The target is a subtilisin inhibitor domain-containing protein.

Target sequence: MIAMAAPAHADTSITLSLRDEAGQGPSVTLECSPPGGTHPHAESACRTLTAVHGDFGKLPTKQRLCPMIYAPVTATALGHWHARPVVFHQTYPNRCVASAQTANVFDF

Starting nanobody, numbered sequentially along the chain: QVQLVESGGGLVQAGGSLRLSCAASGFTFSLNQMAWYRQAPGKEREWVAAITSNGSTTKYADSVKGRFTISRDNAKNTVYLQMNSLKPEDTAVYYCYVPFERPYWGQGTQVTVSA

In silico complex, binder last:
Amino acid sequence: MIAMAAPAHADTSITLSLRDEAGQGPSVTLECSPPGGTHPHAESACRTLTAVHGDFGKLPTKQRLCPMIYAPVTATALGHWHARPVVFHQTYPNRCVASAQTANVFDF
Amino acid sequence: QVQLVESGGGLVQAGGSLRLSCAASGFTFSLNQMAWYRQAPGKEREWVAAITSNGSTTKYADSVKGRFTISRDNAKNTVYLQMNSLKPEDTAVYYCYVPFERPYWGQGTQVTVSA
Repeated sequence: MIAMAAPAHADTSITLSLRDEAGQGPSVTLECSPPGGTHPHAESACRTLTAVHGDFGKLPTKQRLCPMIYAPVTATALGHWHARPVVFHQTYPNRCVASAQTANVFDF
Repeated sequence: QVQLVESGGGLVQAGGSLRLSCAASGFTFSLNQMAWYRQAPGKEREWVAAITSNGSTTKYADSVKGRFTISRDNAKNTVYLQMNSLKPEDTAVYYCYVPFERPYWGQGTQVTVSA
């Protein structure tokens, strides 16, 4: 009998995007357990999300002042946190605020 | 519906003090940074001060540093501007501002500083 190793799978796989009013902007993948994907800060993003049990609506605000410039971006998160679907959609007044209000999860 | 309502403006002699209030509703106040702007007659609206969502970090325009203090009370959904050592050049309509999903402005409160 040949024992086959199960493929390694992240428990969490989420596609994150930022889009401006013209529909332009970056997308990354975030994997957790283990941390991975194309997110440039996957380990810290995963620790942050774990602290709030994958609830994007409960991400803490970093207390830095952002420019008051209005250049809106829409942040989206679509995927799974463990077995639970993730659907998150929020417009922020600029990219600095999107990053600060999501504890840098949308910093890419 | 987002509302920002300024109050506390008035007429004061140079060297005097006023405290402005901005009562906010219709959004999660405690998650958003806030700012004060002002507009003197015939001039563009200019930034005065800003404060982080929990109040821990503040920033001021050079023209008001050391005289004005921005603060907030998240339990009352209110941001304040304490204005001391007022000068005639501080005469303006003062506006509360929050950049949320779109920019929101209050109606303004008039501050007039006489010589």

Nobody measured binding here; every structure and outcome below is a computed prediction.

Is isoleucine in place of the binder's Phe100 an upgrade over the starting design?

Prediction: Yes, it's an upgrade. In the binder's third binding loop, CDR3, phenylalanine only grazes the target's Tyr70, Tyr92 and Pro93. Isoleucine keeps those light contacts and also brushes Thr91. A smaller hydrophobic side chain may sit more easily here, though the contacts hardly explain the gain. This variant becomes the running best.

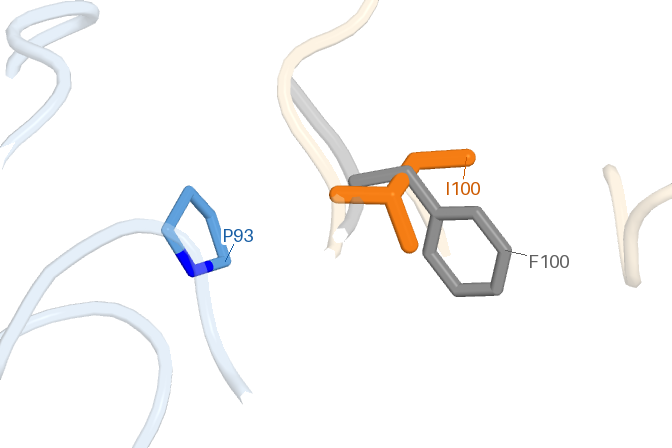
Isoleucine in place of Phe100 near target Pro93, with the old side chain gray, the new one orange and the target's residues blue. These views use one predicted model apiece and draw its polar contacts as dashes; the text counts only contacts that most of the models share.

Is the variant with arginine in place of Ala35 and aspartate in place of Arg102 a stronger binder?

Prediction: No, it's far weaker. In the running best, binder Ala35 in CDR1 rests against target Met68, and binder Arg102 in CDR3 against target Tyr70. The variant cannot be placed reliably. A long, charged arginine may crowd the methionine, but either edit could be responsible.

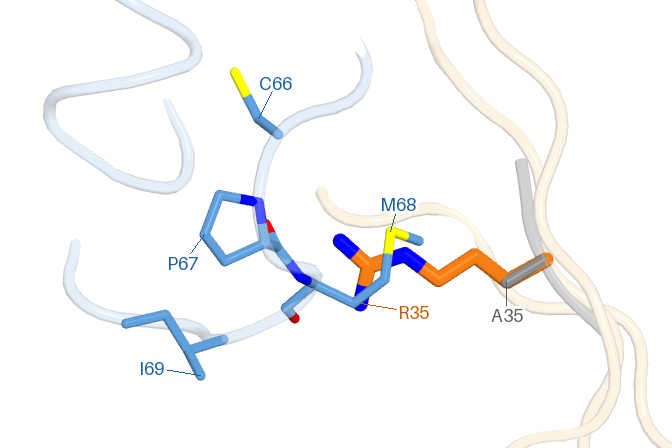
Arginine in place of Ala35, overlaid on the earlier pose near target Cys66, Pro67, Met68 and Ile69.

Does binding rise with proline in place of the binder's Ile51 and tryptophan in place of Asn54?

Prediction: No, it falls sharply. Both sit in CDR2, where Ile51 skims target Leu65 and Asn54 lies against target Gln63, hydrogen-bonding to it through the binder's backbone. No trustworthy pose emerges. Proline could distort the backbone, or tryptophan could be too large for the turn.

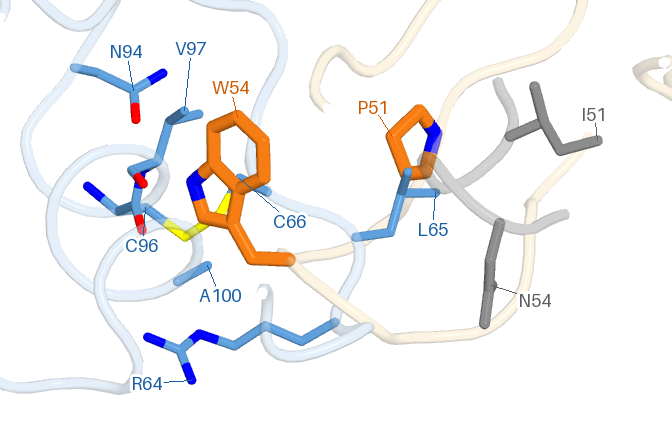
The Pro51 and Trp54 edits, overlaid on the earlier pose near target Arg64, Leu65 and Cys66.

Can a variant with tyrosine in place of Ala35, glycine in place of Pro99 and aspartate in place of Glu101 out-bind the running best?

Prediction: No, it falls short. Binder Tyr35 still meets target Met68 and adds a hydrogen bond to the target's Cys66 backbone, while Asp101 keeps glutamate's contacts. But Gly99 in CDR3 gives up proline's packing against target Met68 and Pro93, and binder Gln33 stops packing against Cys66 and Met68. Those losses may outweigh the new bond.

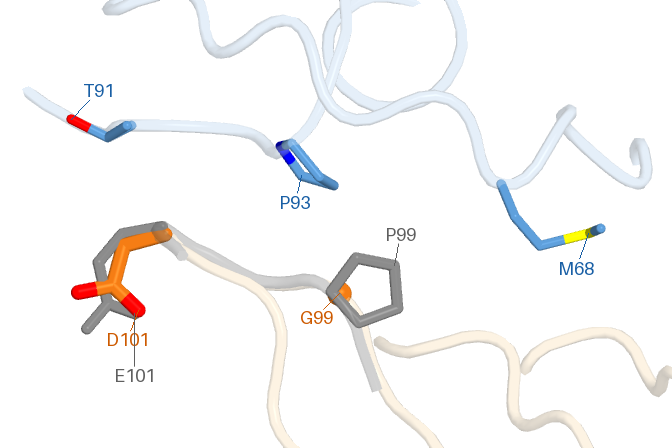
The Asp101 and Gly99 edits beside target Met68, Thr91 and Pro93.

Is methionine in place of the binder's Leu31, with isoleucine in place of Thr57, an upgrade for binding?

Prediction: Yes, it's an upgrade. Met31 in CDR1 keeps the backbone hydrogen bond to target Gln101, and neighboring binder Asn32 regains its own bond to that residue. In CDR2, Ile57 brushes target Arg64 as well as Gln63 and Leu65. Either edit could be helping, and both join the running best.

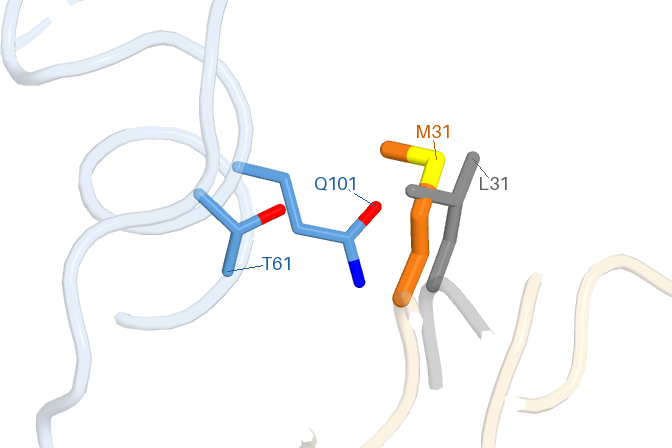
Methionine in place of Leu31 beside target Thr61 and Gln101.

Do phenylalanine in place of Met31, aspartate in place of Lys59 and phenylalanine in place of Tyr97 make a stronger binder?

Prediction: No, a much weaker one. The edited positions keep their respective contacts with target Gln101, Leu65 and Met68, although binder Gln33 loses its packing against Leu65. That seems little for so large a drop. The charge reversal at 59 or the missing hydroxyl at 97 might contribute.

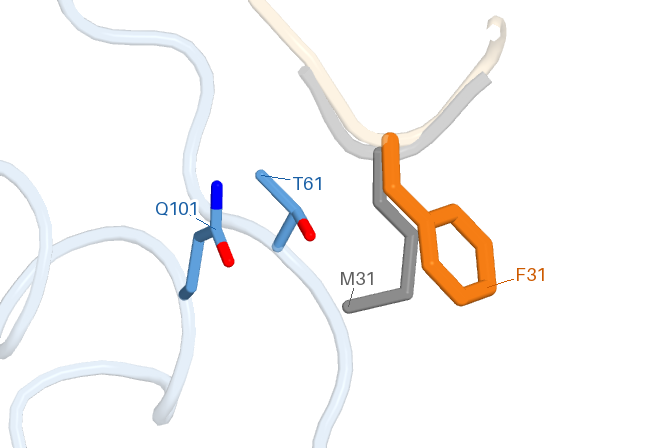
Phenylalanine in place of Met31 beside target Thr61 and Gln101.

Does binding rise with glutamate in place of the binder's Ser56 and tryptophan in place of Tyr97?

Prediction: No, it falls steeply. Glu56 in CDR2 loses serine's faint contact with target Gln63. Trp97 in CDR3 still meets target Met68, but binder Gln33 no longer nestles against target Cys66. The larger ring may disturb nearby packing, though the added charge could also matter.

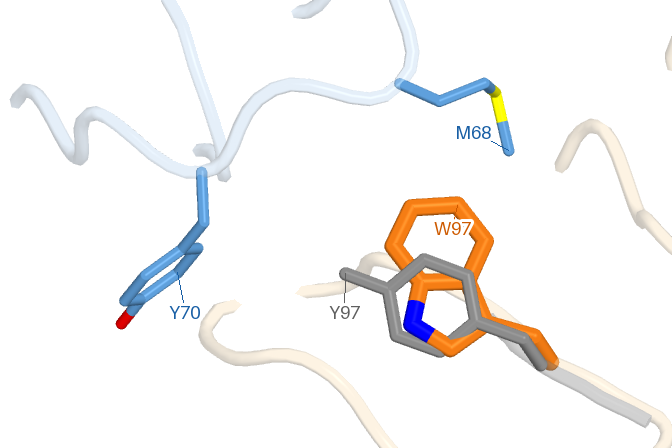
Tryptophan in place of Tyr97 beside target Met68 and Tyr70.

Can a variant with histidine in place of Asn32, aspartate in place of Pro99 and threonine in place of Pro103 out-bind the running best?

Prediction: No, it falls far short. Binder His32 preserves the hydrogen bond to target Gln101. In CDR3, however, Asp99 keeps target Pro93 but loses Met68, and Thr103 only skims target Tyr70, where proline sat snugly. Binder Gln33 also loses Met68. Polar replacements plausibly suit this hydrophobic surface poorly.

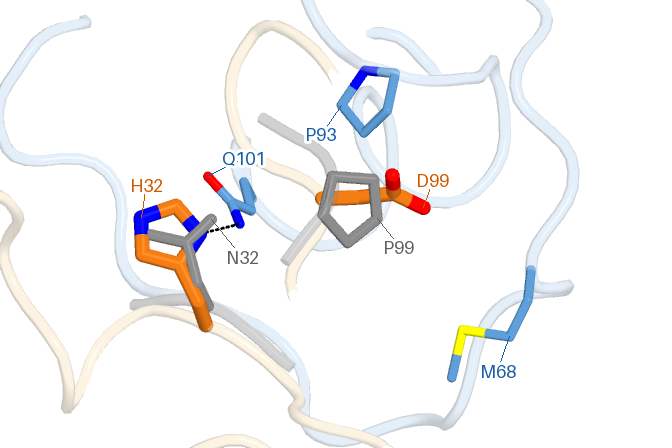
The Asp99 and His32 edits beside target Met68, Pro93 and Gln101.

Is it an upgrade to give the binder leucine in place of Gln33, tryptophan in place of Lys59 and tyrosine in place of Glu101?

Prediction: No, it's a large downgrade. In the running best, binder Gln33 lies against target Leu65, Cys66 and Met68 and hydrogen-bonds to the Cys66 backbone. Leucine's side chain cannot make that bond. With no dependable pose and two new aromatic residues, that remains just one possible cause.

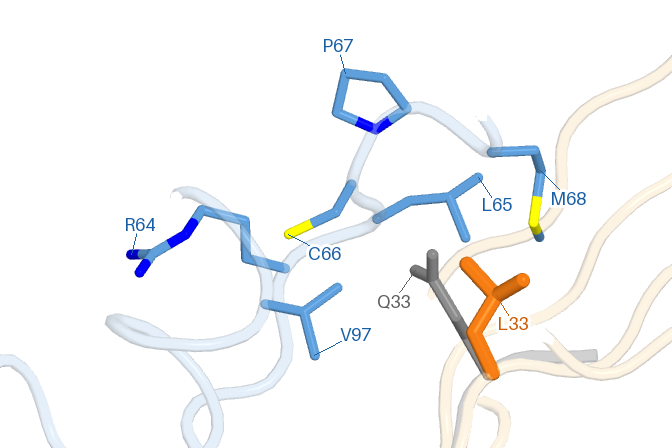
Leucine in place of Gln33, overlaid on the earlier pose near target Leu65, Cys66 and Met68.

Do phenylalanine in place of Ile57, threonine in place of Tyr97 and lysine in place of Arg102 make a stronger binder?

Prediction: No, it's a weaker binder. Phe57 settles against target Gln63, while Thr97 and Lys102 retain target Met68 and Tyr70, respectively. Yet Met68 trades the binder's Gln33 and Ala35 for Tyr37, and binder Glu101 loses its backbone hydrogen bond to Tyr70. This rearrangement may cost more than it adds.

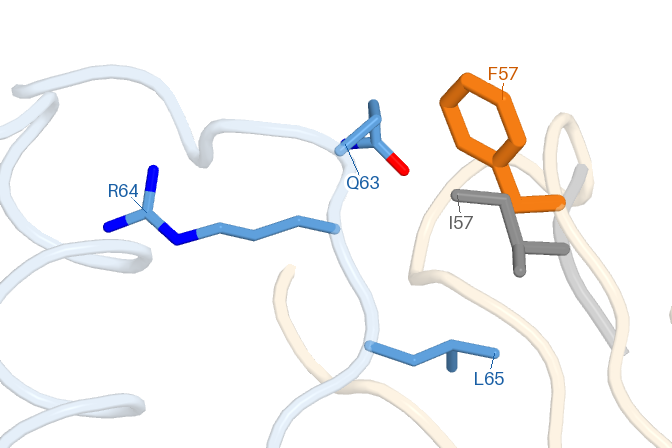
Phenylalanine in place of Ile57 beside target Gln63, Arg64 and Leu65.

Does binding rise with tryptophan in place of the binder's Met34, isoleucine in place of Ala50 and arginine in place of Tyr97?

Prediction: No, it falls a long way. Ile50 in CDR2 reaches target Met68 as well as Leu65, but Arg97 only grazes Met68, and Trp34 in CDR1 makes no lasting target contact. The whole binder shifts, perhaps to accommodate extra bulk or a charge beside the methionine.

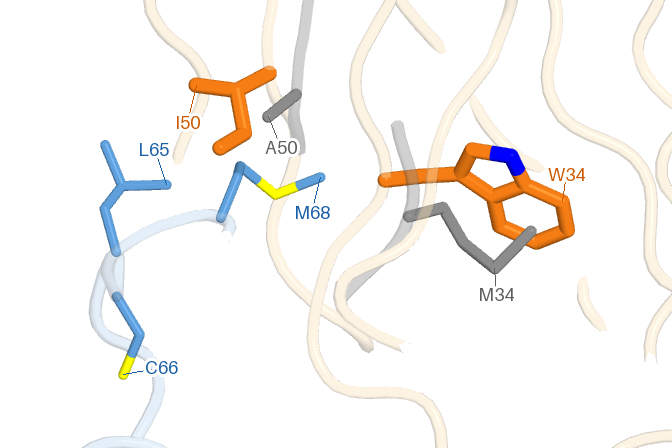
The Ile50 and Trp34 edits beside target Leu65, Cys66 and Met68.

Can a variant with valine in place of Pro99 and threonine in place of Glu101 out-bind the running best?

Prediction: No, it roughly ties. Val99 adds target Tyr70 to proline's contacts, and binder Tyr97 gains a hydrogen bond to the target's Met68 backbone. Thr101 keeps the backbone bond to Tyr70 but loses target Thr91. The binder's Asn32, Gln33 and Ala50 also shed contacts, so gains and losses may cancel. The running best stays unchanged.

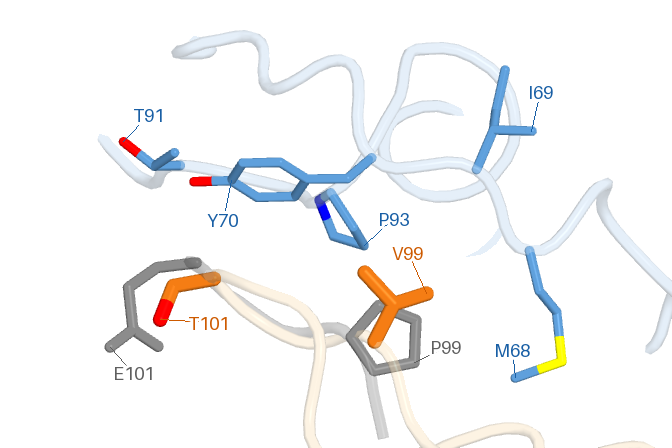
The Val99 and Thr101 edits beside target Met68, Tyr70, Thr91 and Pro93.

Is it an upgrade to give the binder glutamine in place of Met31, phenylalanine in place of Ile100 and leucine in place of Pro103?

Prediction: No, it's a downgrade. Gln31 and Leu103 preserve their positions' contacts. Phe100 loses isoleucine's light touch on target Tyr70 and Thr91, and binder Arg102 stops packing against Tyr70. The result fits the earlier preference for isoleucine at 100, without isolating it.

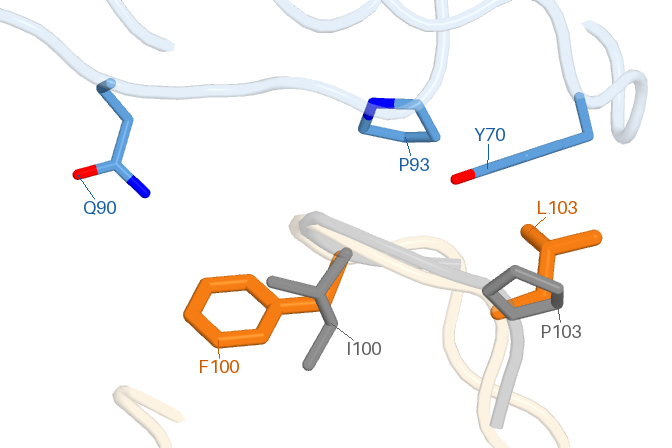
The Phe100 and Leu103 edits beside target Tyr70, Gln90 and Pro93.

Is the variant with lysine in place of Ala50 and isoleucine in place of Arg102 a stronger binder?

Prediction: No, it's far weaker. Beforehand, Ala50 sits against target Leu65 and Arg102 against target Tyr70; afterward, the binder's placement is uncertain. A long, charged lysine may fit poorly beside the leucine, though the isoleucine could share the blame.

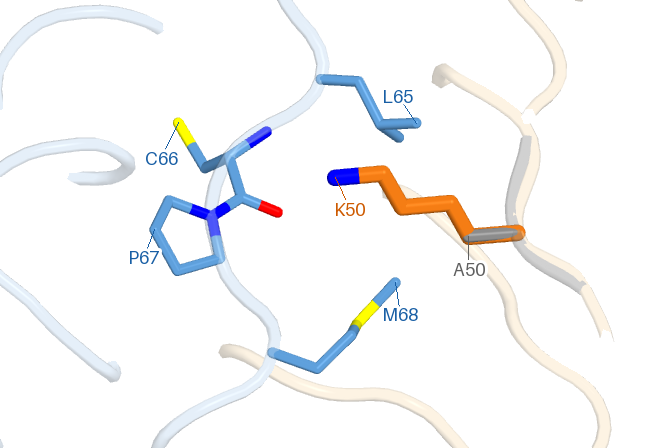
Lysine in place of Ala50, overlaid on the earlier pose near target Leu65, Cys66, Pro67 and Met68.

Does binding rise with valine in place of the binder's Pro99, threonine in place of Glu101 and glycine in place of Arg102?

Prediction: Yes, it rises. The first two edits only tied by themselves, so glycine makes the difference in this setting. Val99 again reaches target Tyr70, binder Tyr97 again bonds to the target's Met68 backbone, and binder Ile57 now presses against target Gln63. Gly102 itself has less contact with Tyr70 than arginine had, so its benefit may come from freeing the backbone or removing bulk or charge. All three edits join the running best.

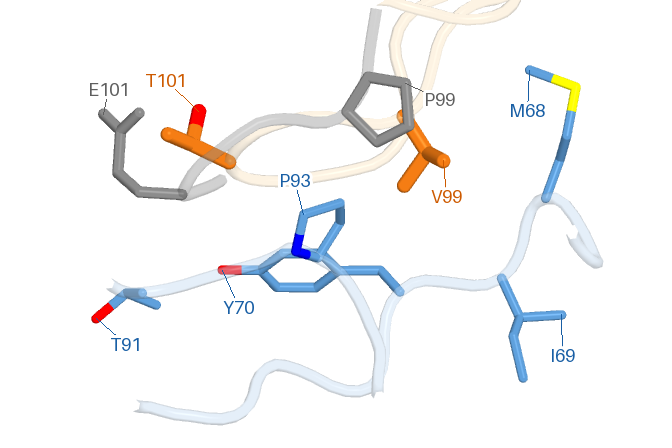
The Val99 and Thr101 edits beside target Met68, Tyr70, Thr91 and Pro93.

Can a variant with isoleucine in place of Thr101 out-bind the running best?

Prediction: No, it falls short. Both residues hydrogen-bond to target Tyr70 through their backbone, so the contacts don't explain the drop. This CDR3 position may prefer threonine's smaller, polar side chain.

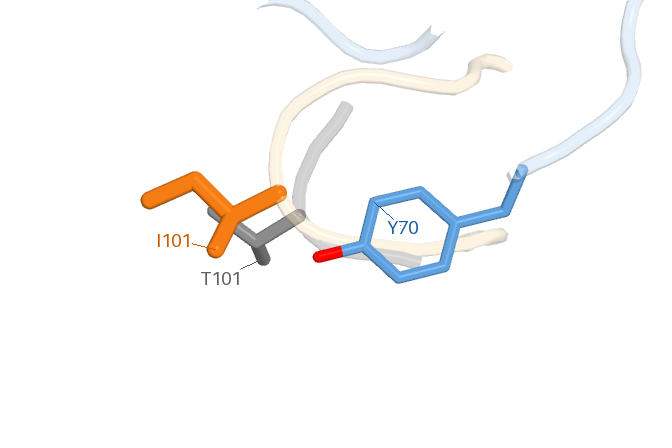
Isoleucine in place of Thr101 beside target Tyr70.

The overall best design carries Met31, Ile57, Val99, Ile100, Thr101 and Gly102. It is predicted to bind far better than the starting nanobody, with a confidently modelled interface.

Final sequence: QVQLVESGGGLVQAGGSLRLSCAASGFTFSMNQMAWYRQAPGKEREWVAAITSNGSITKYADSVKGRFTISRDNAKNTVYLQMNSLKPEDTAVYYCYVVITGPYWGQGTQVTVSA

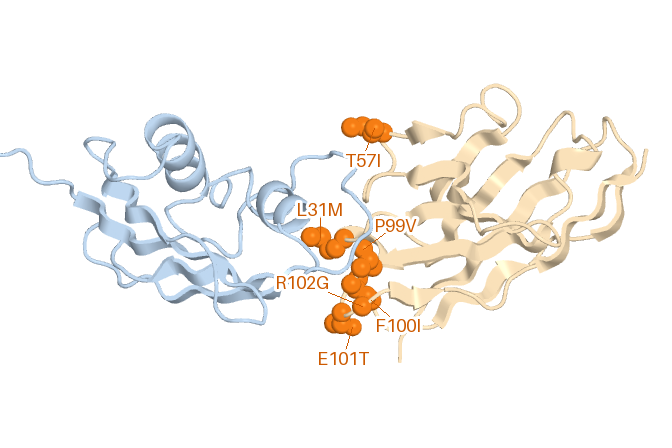
The final complex, with the target pale blue, the binder pale orange and side chains that differ from the start as orange spheres.

The predictions favor a binder that covers the target's Leu65, Met68, Tyr70 and Pro93 while hydrogen-bonding to the nearby backbone. At the center, binder Gln33 and Tyr97 do both jobs, bonding to the backbones of target Cys66 and Met68. Around them, the binder does best with small Ala35 against Met68 and compact, nonpolar Val99 and Pro103 against Tyr70. In CDR3, isoleucine is favored over phenylalanine at 100, threonine over isoleucine at 101 and, alongside Val99 and Thr101, glycine over arginine at 102.

At the edges, the binder's small polar Thr52, Ser53 and Asn54 hold target Gln63, its Ile57 and Lys59 lie against target Leu65, and its Met31 backbone bonds to target Gln101.

The predictions argue against bulk or charge at binder positions 35 and 50, glycine or aspartate at 99, and replacing Gln33 or Tyr97. Those warnings are tentative, since each comes from variants with several edits at once.